The target is ribonuclease VapC from an unclassified Candidatus Omnitrophota organism.

Target sequence: MTFLDTNVILRYFVWDDPVKGERARRLFARIHAGRERVMTSVLVVAEVVWVAESQYGYPKVKLIELLQRFLNTPNLEIDRKDLLLAAVNLFELQPIDFIDAYHAVLMQTLGIQQIYSYDTDFDHVAGLRRIEP

Starting antibody Fv, numbered sequentially along each chain: VH: EVQLQESGPSLVKPSQTLSLTCSVTGDSTIRYASSWIRKFPGNKLEYMGYILPDGDTYYHPSLKSRISITRDTSKNQHYLQLSSVTTEDTATYYCANGILRYWGEGTLVTVSA VL: DIVLTQSPATLSVTPGDSVSLSCRASQSVSNRFHWYQQKSHESPRLLIKYASYLNSGIPSRFSGSGSGTDFTLSINSVETEDFGMYFCQQSYSLPRTFGGGTKLEIK

In silico complex, binder last:
Amino acid sequence: MTFLDTNVILRYFVWDDPVKGERARRLFARIHAGRERVMTSVLVVAEVVWVAESQYGYPKVKLIELLQRFLNTPNLEIDRKDLLLAAVNLFELQPIDFIDAYHAVLMQTLGIQQIYSYDTDFDHVAGLRRIEP
Amino acid sequence: EVQLQESGPSLVKPSQTLSLTCSVTGDSTIRYASSWIRKFPGNKLEYMGYILPDGDTYYHPSLKSRISITRDTSKNQHYLQLSSVTTEDTATYYCANGILRYWGEGTLVTVSA
Amino acid sequence: DIVLTQSPATLSVTPGDSVSLSCRASQSVSNRFHWYQQKSHESPRLLIKYASYLNSGIPSRFSGSGSGTDFTLSINSVETEDFGMYFCQQSYSLPRTFGGGTKLEIK
Repeated sequence: MTFLDTNVILRYFVWDDPVKGERARRLFARIHAGRERVMTSVLVVAEVVWVAESQYGYPKVKLIELLQRFLNTPNLEIDRKDLLLAAVNLFELQPIDFIDAYHAVLMQTLGIQQIYSYDTDFDHVAGLRRIEP
Repeated sequence: EVQLQESGPSLVKPSQTLSLTCSVTGDSTIRYASSWIRKFPGNKLEYMGYILPDGDTYYHPSLKSRISITRDTSKNQHYLQLSSVTTEDTATYYCANGILRYWGEGTLVTVSA
Repeated sequence: DIVLTQSPATLSVTPGDSVSLSCRASQSVSNRFHWYQQKSHESPRLLIKYASYLNSGIPSRFSGSGSGTDFTLSINSVETEDFGMYFCQQSYSLPRTFGGGTKLEIK
């Protein structure tokens, strides 16, 4: 079991460095074939999305494509990958960033209906009530 | 830290193809999203499209039949081609990288008979 | 396309005044909203990214606020170098779009 860090995922999906990208592609080929089992964290996924947007200029539609391709990689373990996949759907349908979409899905799963937040984006999420301190 | 410069003709005749080059220097960022934006007379800005580091492109729907954005990574350059131009394409053309953080100096292109 | 409406079109002030420029989006853009300054014969300069984050090298008298549809650029104690055009821009949806601009001019 090996941990995948943000920069390896970015090289593969963004392809901003063809040499490192090709090495990452070979790694992902081994993962797909079942020759490597890897894991990563929700924090790495959030970082990949943020960097792809803020540094590389990826628009939302490309971020969703990246997330779907990455999260559906076989032999990739992430705690609560089901929540991440649900967050992609919310991210696609509502004007909310990905990490806030993840938290909204988490709250729904835990039965938490209220959030202290100054971010009006949560007003778009059915079943959540935003309150300010 | 990143510098962009547009180059190409300043005068183009109607129905011809406008071709511009963006040259990138400084810290290499040719692998960022590379965008073209134009500013019309009257200060109206239009986002024309991009090319991503992986080569994928997006074009504004109103331009999609006439626009092409390409790149040469070995030269740190990306290119705009706009075919079948009219006087309504007269504008200052800019290239920009990333979330439009770094902009070129801009180049005025006039479309006139 | 998401339309960004800037107001006022022109704002005349004396150096030292504090001002606010408004931009309204036709639908929510979350915080994917940015402010640019463009002086005569210069390229646009990014001031504020993601609604409220000051870009590197921008003086702290500039600040941004808002989310969703209503956004404000504030300049505390305008300096003579601040006069010029100000544009808002959204990166939430393609095509990315710009506002029509606010001209900040000396009174």

All structures and binding effects here are computed, and none has been checked by experiment.

## Heavy 52

Q: What does heavy L52A do to the starting design?

A: It is predicted to be strongly deleterious. In CDR-H2, leucine rests against target Tyr58 and Lys62, whereas alanine yields no reliable model of the complex. The longer nonpolar side chain probably provides important packing.

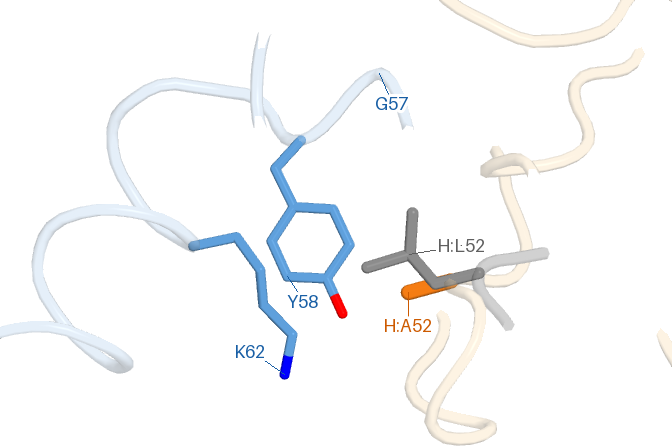
Heavy L52A is shown near target Tyr58 and Lys62, with the old side chain gray, the new one orange and target residues blue. These views use one predicted model apiece and draw its polar contacts as dashes; the text follows the consensus of the predictions, so the two can differ.

## Light 92

Q: How does light Y92Q fare?

A: The modelled interface improves, making this variant the incumbent. The CDR-L3 tyrosine contacts target Pro95 and hydrogen-bonds to target Lys60. Glutamine keeps only the proline contact, while light Tyr50 gains a hydrogen bond to target Glu53. The Lys60 interaction appears dispensable, and a slimmer residue may let neighboring loops settle better.

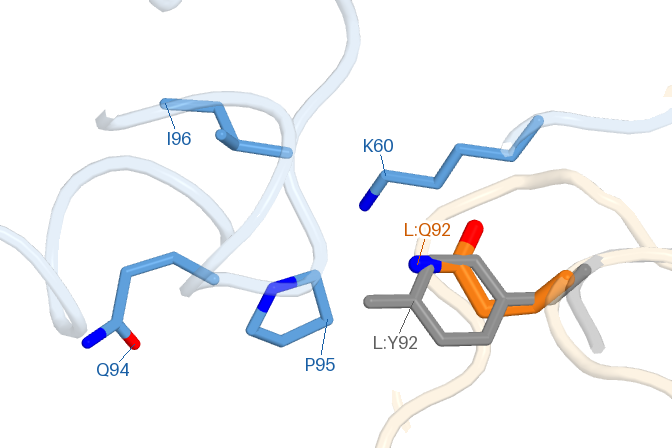
Light Y92Q appears with target Lys60 and Pro95.

## Heavy 53

Q: What follows from adding heavy P53G?

A: The substitution is predicted to be beneficial and joins Y92Q in the incumbent. Proline lies against target Tyr58, while glycine only grazes target Val14, Trp15 and Tyr58. CDR-H1 contacts also shift: heavy Thr29 meets target Tyr56 as heavy Arg31 and Tyr32 leave it, and heavy Tyr32 engages target Asp16 and Pro18. Glycine's small size and flexibility may permit this arrangement.

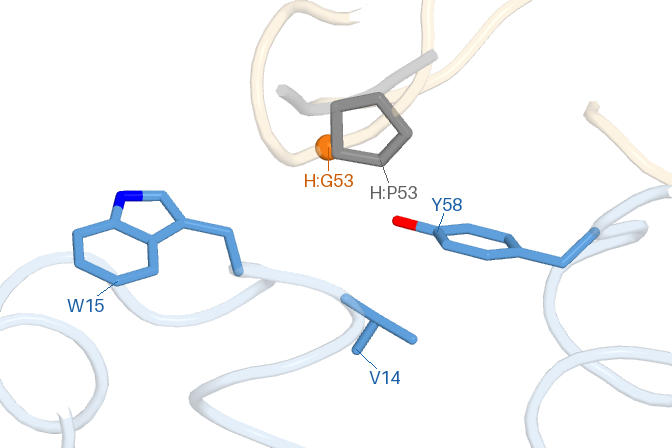
Heavy P53G is drawn beside target Val14, Trp15 and Tyr58.

## Light 94

Q: What happens with light L94F?

A: The modelled interface deteriorates. Leucine in CDR-L3 touches target Pro59, but phenylalanine finds no lasting partner. Heavy Leu52 and Tyr58 pick up that proline, while heavy Thr29 loses target Tyr56. The rigid ring may fit poorly here.

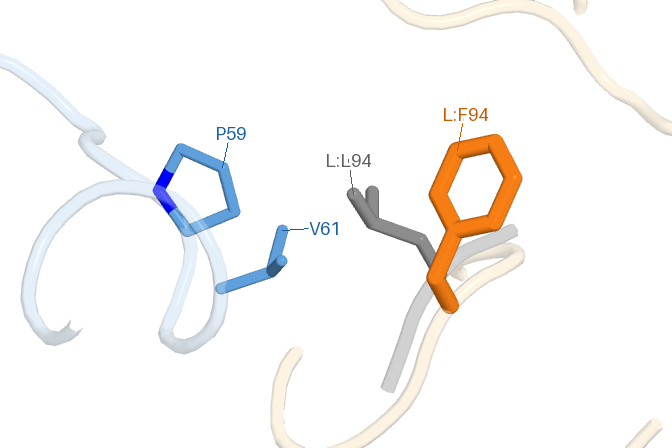
Light L94F is shown with target Pro59 and Val61.

## Light 50

Q: What is the effect of light Y50F?

A: It is predicted to be neutral, so the incumbent stays. Both CDR-L2 rings lie against target Trp50, and phenylalanine also touches target Glu53 and Ser54. The hydroxyl seems to contribute little.

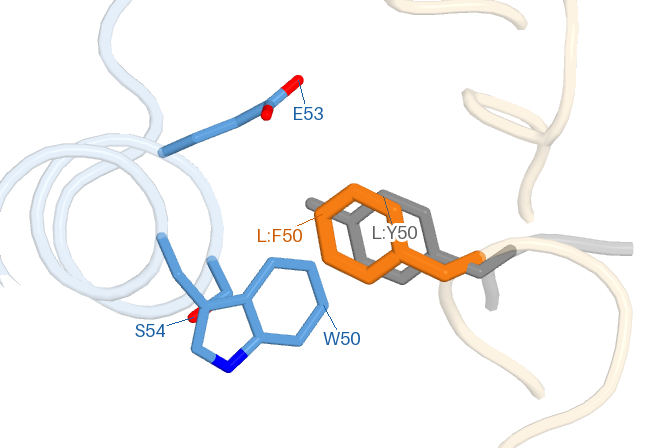
Light Y50F appears beside target Trp50, Glu53 and Ser54.

## Heavy 29

Q: How does heavy T29Y compare with the incumbent?

A: The modelled interface is essentially unchanged, and threonine stays. Tyrosine preserves this CDR-H1 position's contact with target Tyr56 and also reaches target Asp16. There is evidently room for a ring, but no predicted reward.

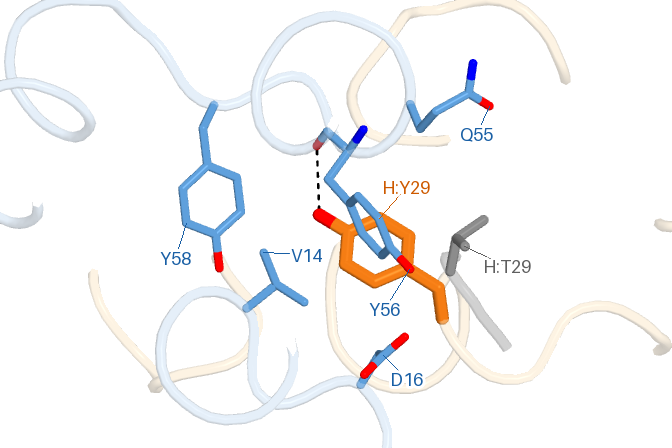
Heavy T29Y is drawn near target Asp16 and Tyr56.

## Heavy 98

Q: What does heavy G98Y do?

A: The modelled interface deteriorates sharply. The CDR-H3 glycine just brushes target Tyr56 and Gly57, and tyrosine leaves no dependable binding geometry. The ring may lack space, or the loop may need glycine's backbone freedom.

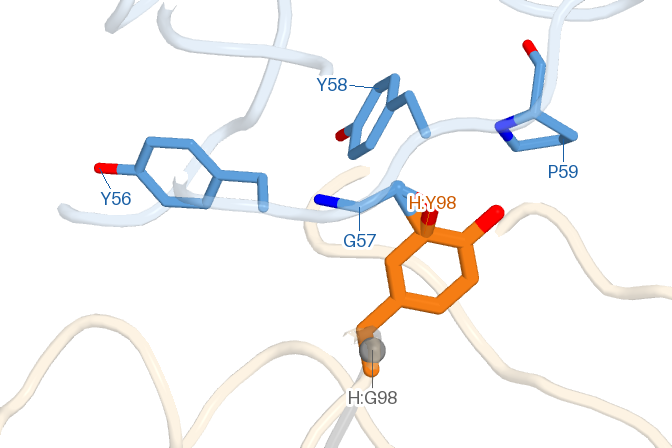
Heavy G98Y is shown by target Tyr56 and Gly57.

## Heavy 29 and 54

Q: What results from heavy T29I/D54L?

A: The pair is predicted to be strongly deleterious. Isoleucine loses threonine's contact with target Tyr56. In CDR-H2, leucine touches target Trp15 but gives up aspartate's salt bridge to target Lys62. Heavy Tyr32 also leaves target Asp16 and Pro18. Losing the charge pair is a plausible cause, though neither substitution is tested alone.

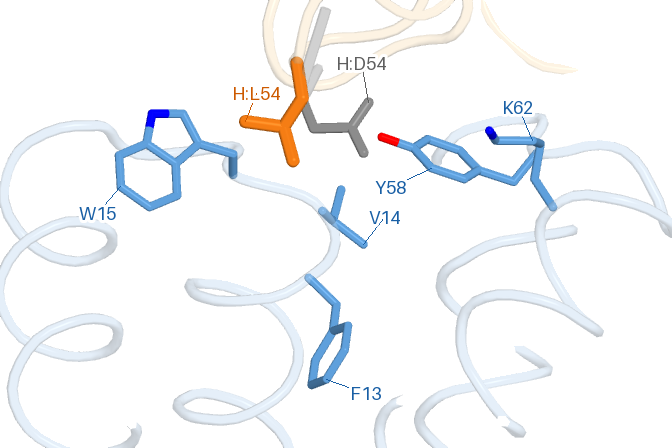
Heavy D54L appears with target Trp15 and Lys62.

## Light 96

Q: How does light R96S affect the design?

A: The modelled interface deteriorates markedly. Arginine reaches from CDR-L3 to hydrogen-bond with the backbone of target Gly57, whereas serine makes no persistent contact. It is probably too short to bridge the gap.

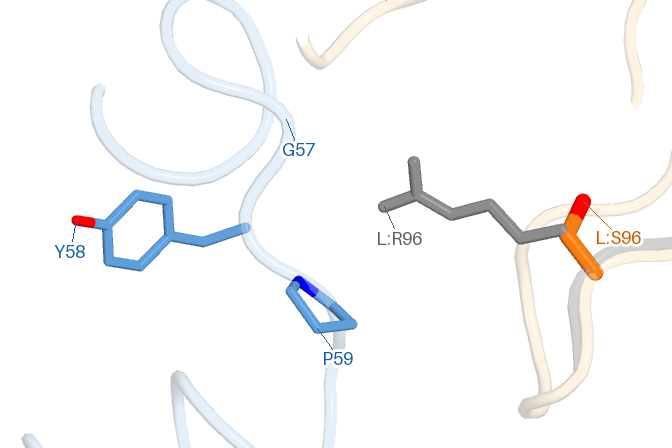
Light R96S is drawn near target Gly57, Tyr58 and Pro59.

## Heavy 56

Q: What happens with heavy D56F?

A: This variant is predicted to be highly deleterious. The CDR-H2 aspartate forms a salt bridge with target Lys62, although it also sits near the like-charged target Glu65. Phenylalanine merely leans against the lysine, suggesting that the salt bridge outweighs any repulsion.

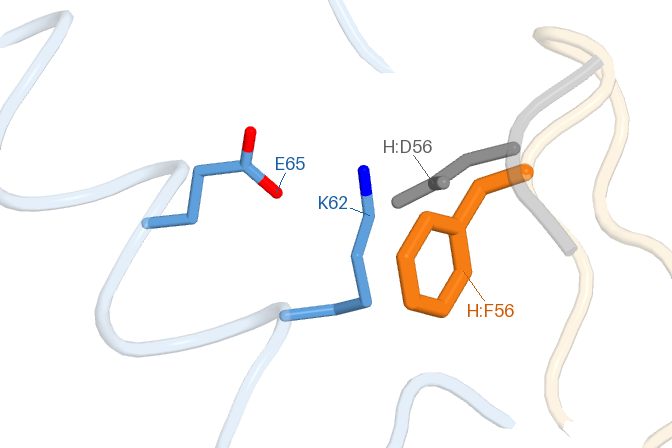
Heavy D56F is shown beside target Lys62 and Glu65.

## Heavy 32

Q: How does heavy Y32M fare?

A: It is predicted to be neutral and is not carried forward. Methionine keeps tyrosine's contact with target Asp16 but loses target Pro18, while heavy Gly53 gains a backbone hydrogen bond to target Tyr58. This CDR-H1 position apparently does not require a ring.

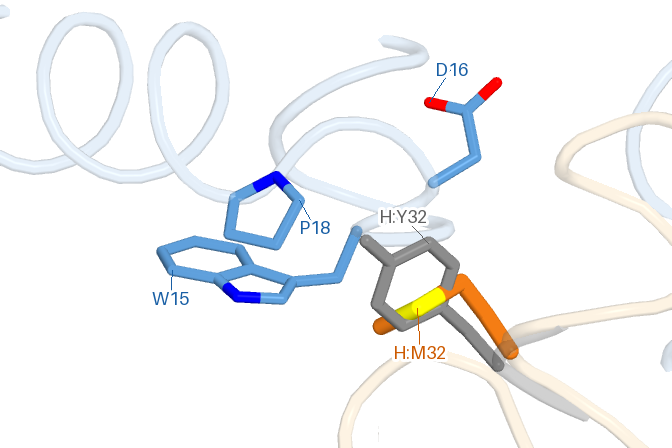
Heavy Y32M appears near target Asp16 and Pro18.

## Heavy 53 and light 33

Q: What follows from heavy G53P/light F33L?

A: The modelled interface deteriorates. Neither residue at light 33 holds a target contact. Proline presses against target Tyr58, which glycine only skims, and heavy Thr29 and Tyr32 lose the contacts gained with P53G. That earlier result makes proline a likely contributor, though F33L may act indirectly.

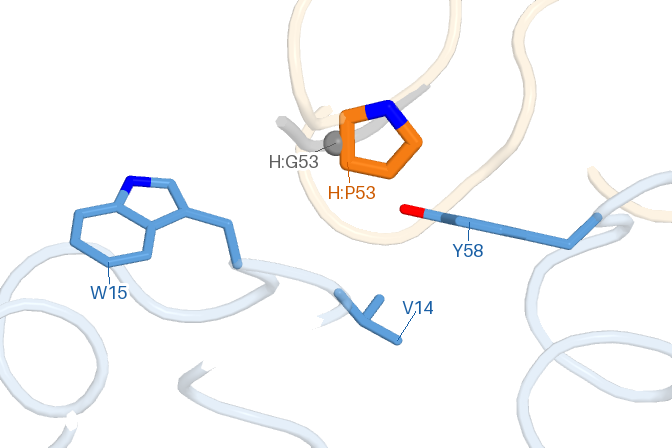
Heavy G53P is drawn with target Val14, Trp15 and Tyr58.

## Heavy 53 and light 91

Q: And what of heavy G53P/light S91D?

A: The combination is predicted to be strongly deleterious. Proline contacts target Val14 and Tyr58, and heavy Thr29 and Tyr32 again lose their partners. Neither serine nor aspartate at light 91 steadily touches the target. The steeper decline hints at an added cost from aspartate, which the contacts do not explain.

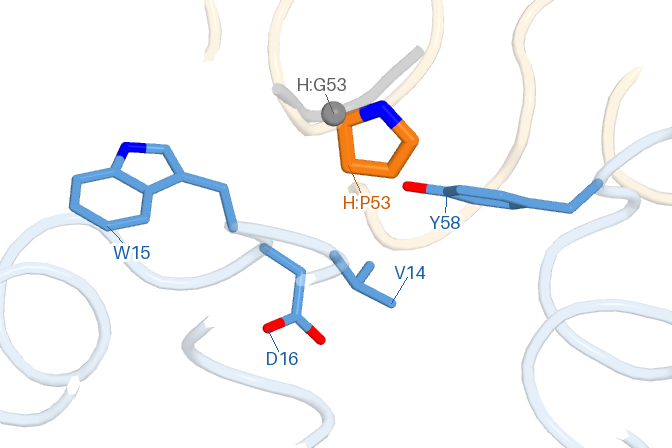
Heavy G53P is shown near target Val14, Trp15, Asp16 and Tyr58.

## Heavy 53

Q: What does heavy G53R do?

A: The modelled interface deteriorates severely. Reaching much farther than glycine, arginine hydrogen-bonds to the backbone of target Trp15 and touches target Asp16, but heavy Tyr32 loses target Asp16 and Pro18. Since losing Pro18 is tolerated in Y32M, broader crowding or lost loop flexibility may be responsible.

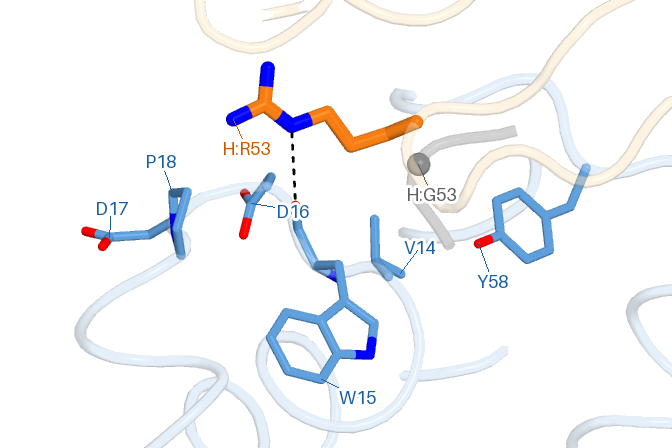
Heavy G53R appears beside target Trp15, Asp16 and Pro18.

## Heavy 56 and light 50

Q: How does heavy D56L/light Y50N compare?

A: It is predicted to be very deleterious, and no trustworthy complex emerges. Leucine removes the charge that pairs with target Lys62, and asparagine removes the ring beside target Trp50. The first loss echoes D56F, but their separate costs are unknown.

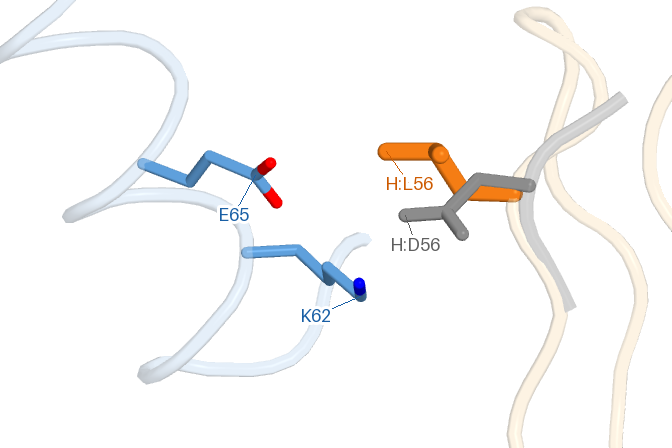
Heavy D56L is drawn with target Lys62 and Glu65.

## Heavy 33 and light 94

Q: What results from heavy A33N/light L94E?

A: The modelled interface improves, and both substitutions enter the incumbent. In CDR-H1, the incumbent's alanine has no stable contact, whereas asparagine hydrogen-bonds to the backbone of target Tyr56. Glutamate retains leucine's contact with target Pro59, presumably through its methylene groups. Heavy Leu52 and Tyr58 also reach that proline, and heavy Gly53 gains a backbone hydrogen bond to target Tyr58. Neither substitution can be credited alone.

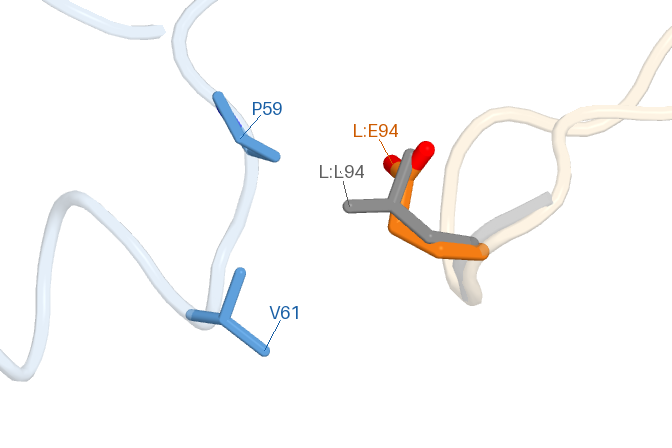
Light L94E is shown near target Pro59 and Val61.

## The resulting design

The best design combines heavy A33N/P53G with light Y92Q/L94E and is predicted to bind far better than the start.

Final sequence: VH: EVQLQESGPSLVKPSQTLSLTCSVTGDSTIRYNSSWIRKFPGNKLEYMGYILGDGDTYYHPSLKSRISITRDTSKNQHYLQLSSVTTEDTATYYCANGILRYWGEGTLVTVSA VL: DIVLTQSPATLSVTPGDSVSLSCRASQSVSNRFHWYQQKSHESPRLLIKYASYLNSGIPSRFSGSGSGTDFTLSINSVETEDFGMYFCQQSQSEPRTFGGGTKLEIK

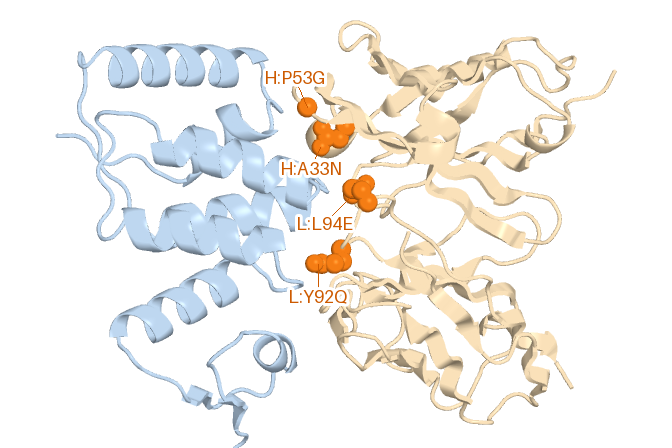
The final complex shows the target in pale blue, the binder in pale orange and the side chains that differ from the start as orange spheres.

## What this target wants

The predictions favor a close fit around target Tyr56 to Lys62. Heavy Leu52 supplies nonpolar packing, light Arg96 a long hydrogen-bond donor to target Gly57, and heavy Asp56 a negative charge for target Lys62. Heavy Asp54 shares that lysine, though its own value is less certain. Glycine is preferred at heavy 53 and 98, and glutamine over tyrosine at light 92. Heavy Asn33 and light Glu94 are favored as a pair.

Either tyrosine or phenylalanine suits light 50, beside target Trp50, and heavy 29 and 32 allow some variation. Light Arg32 forms salt bridges with target Glu53 and Asp97, but is never varied.

The models argue against shortening heavy Leu52 or light Arg96, making heavy 56 hydrophobic, putting phenylalanine at light 94, or replacing those glycines with larger residues, even when doing so creates new contacts.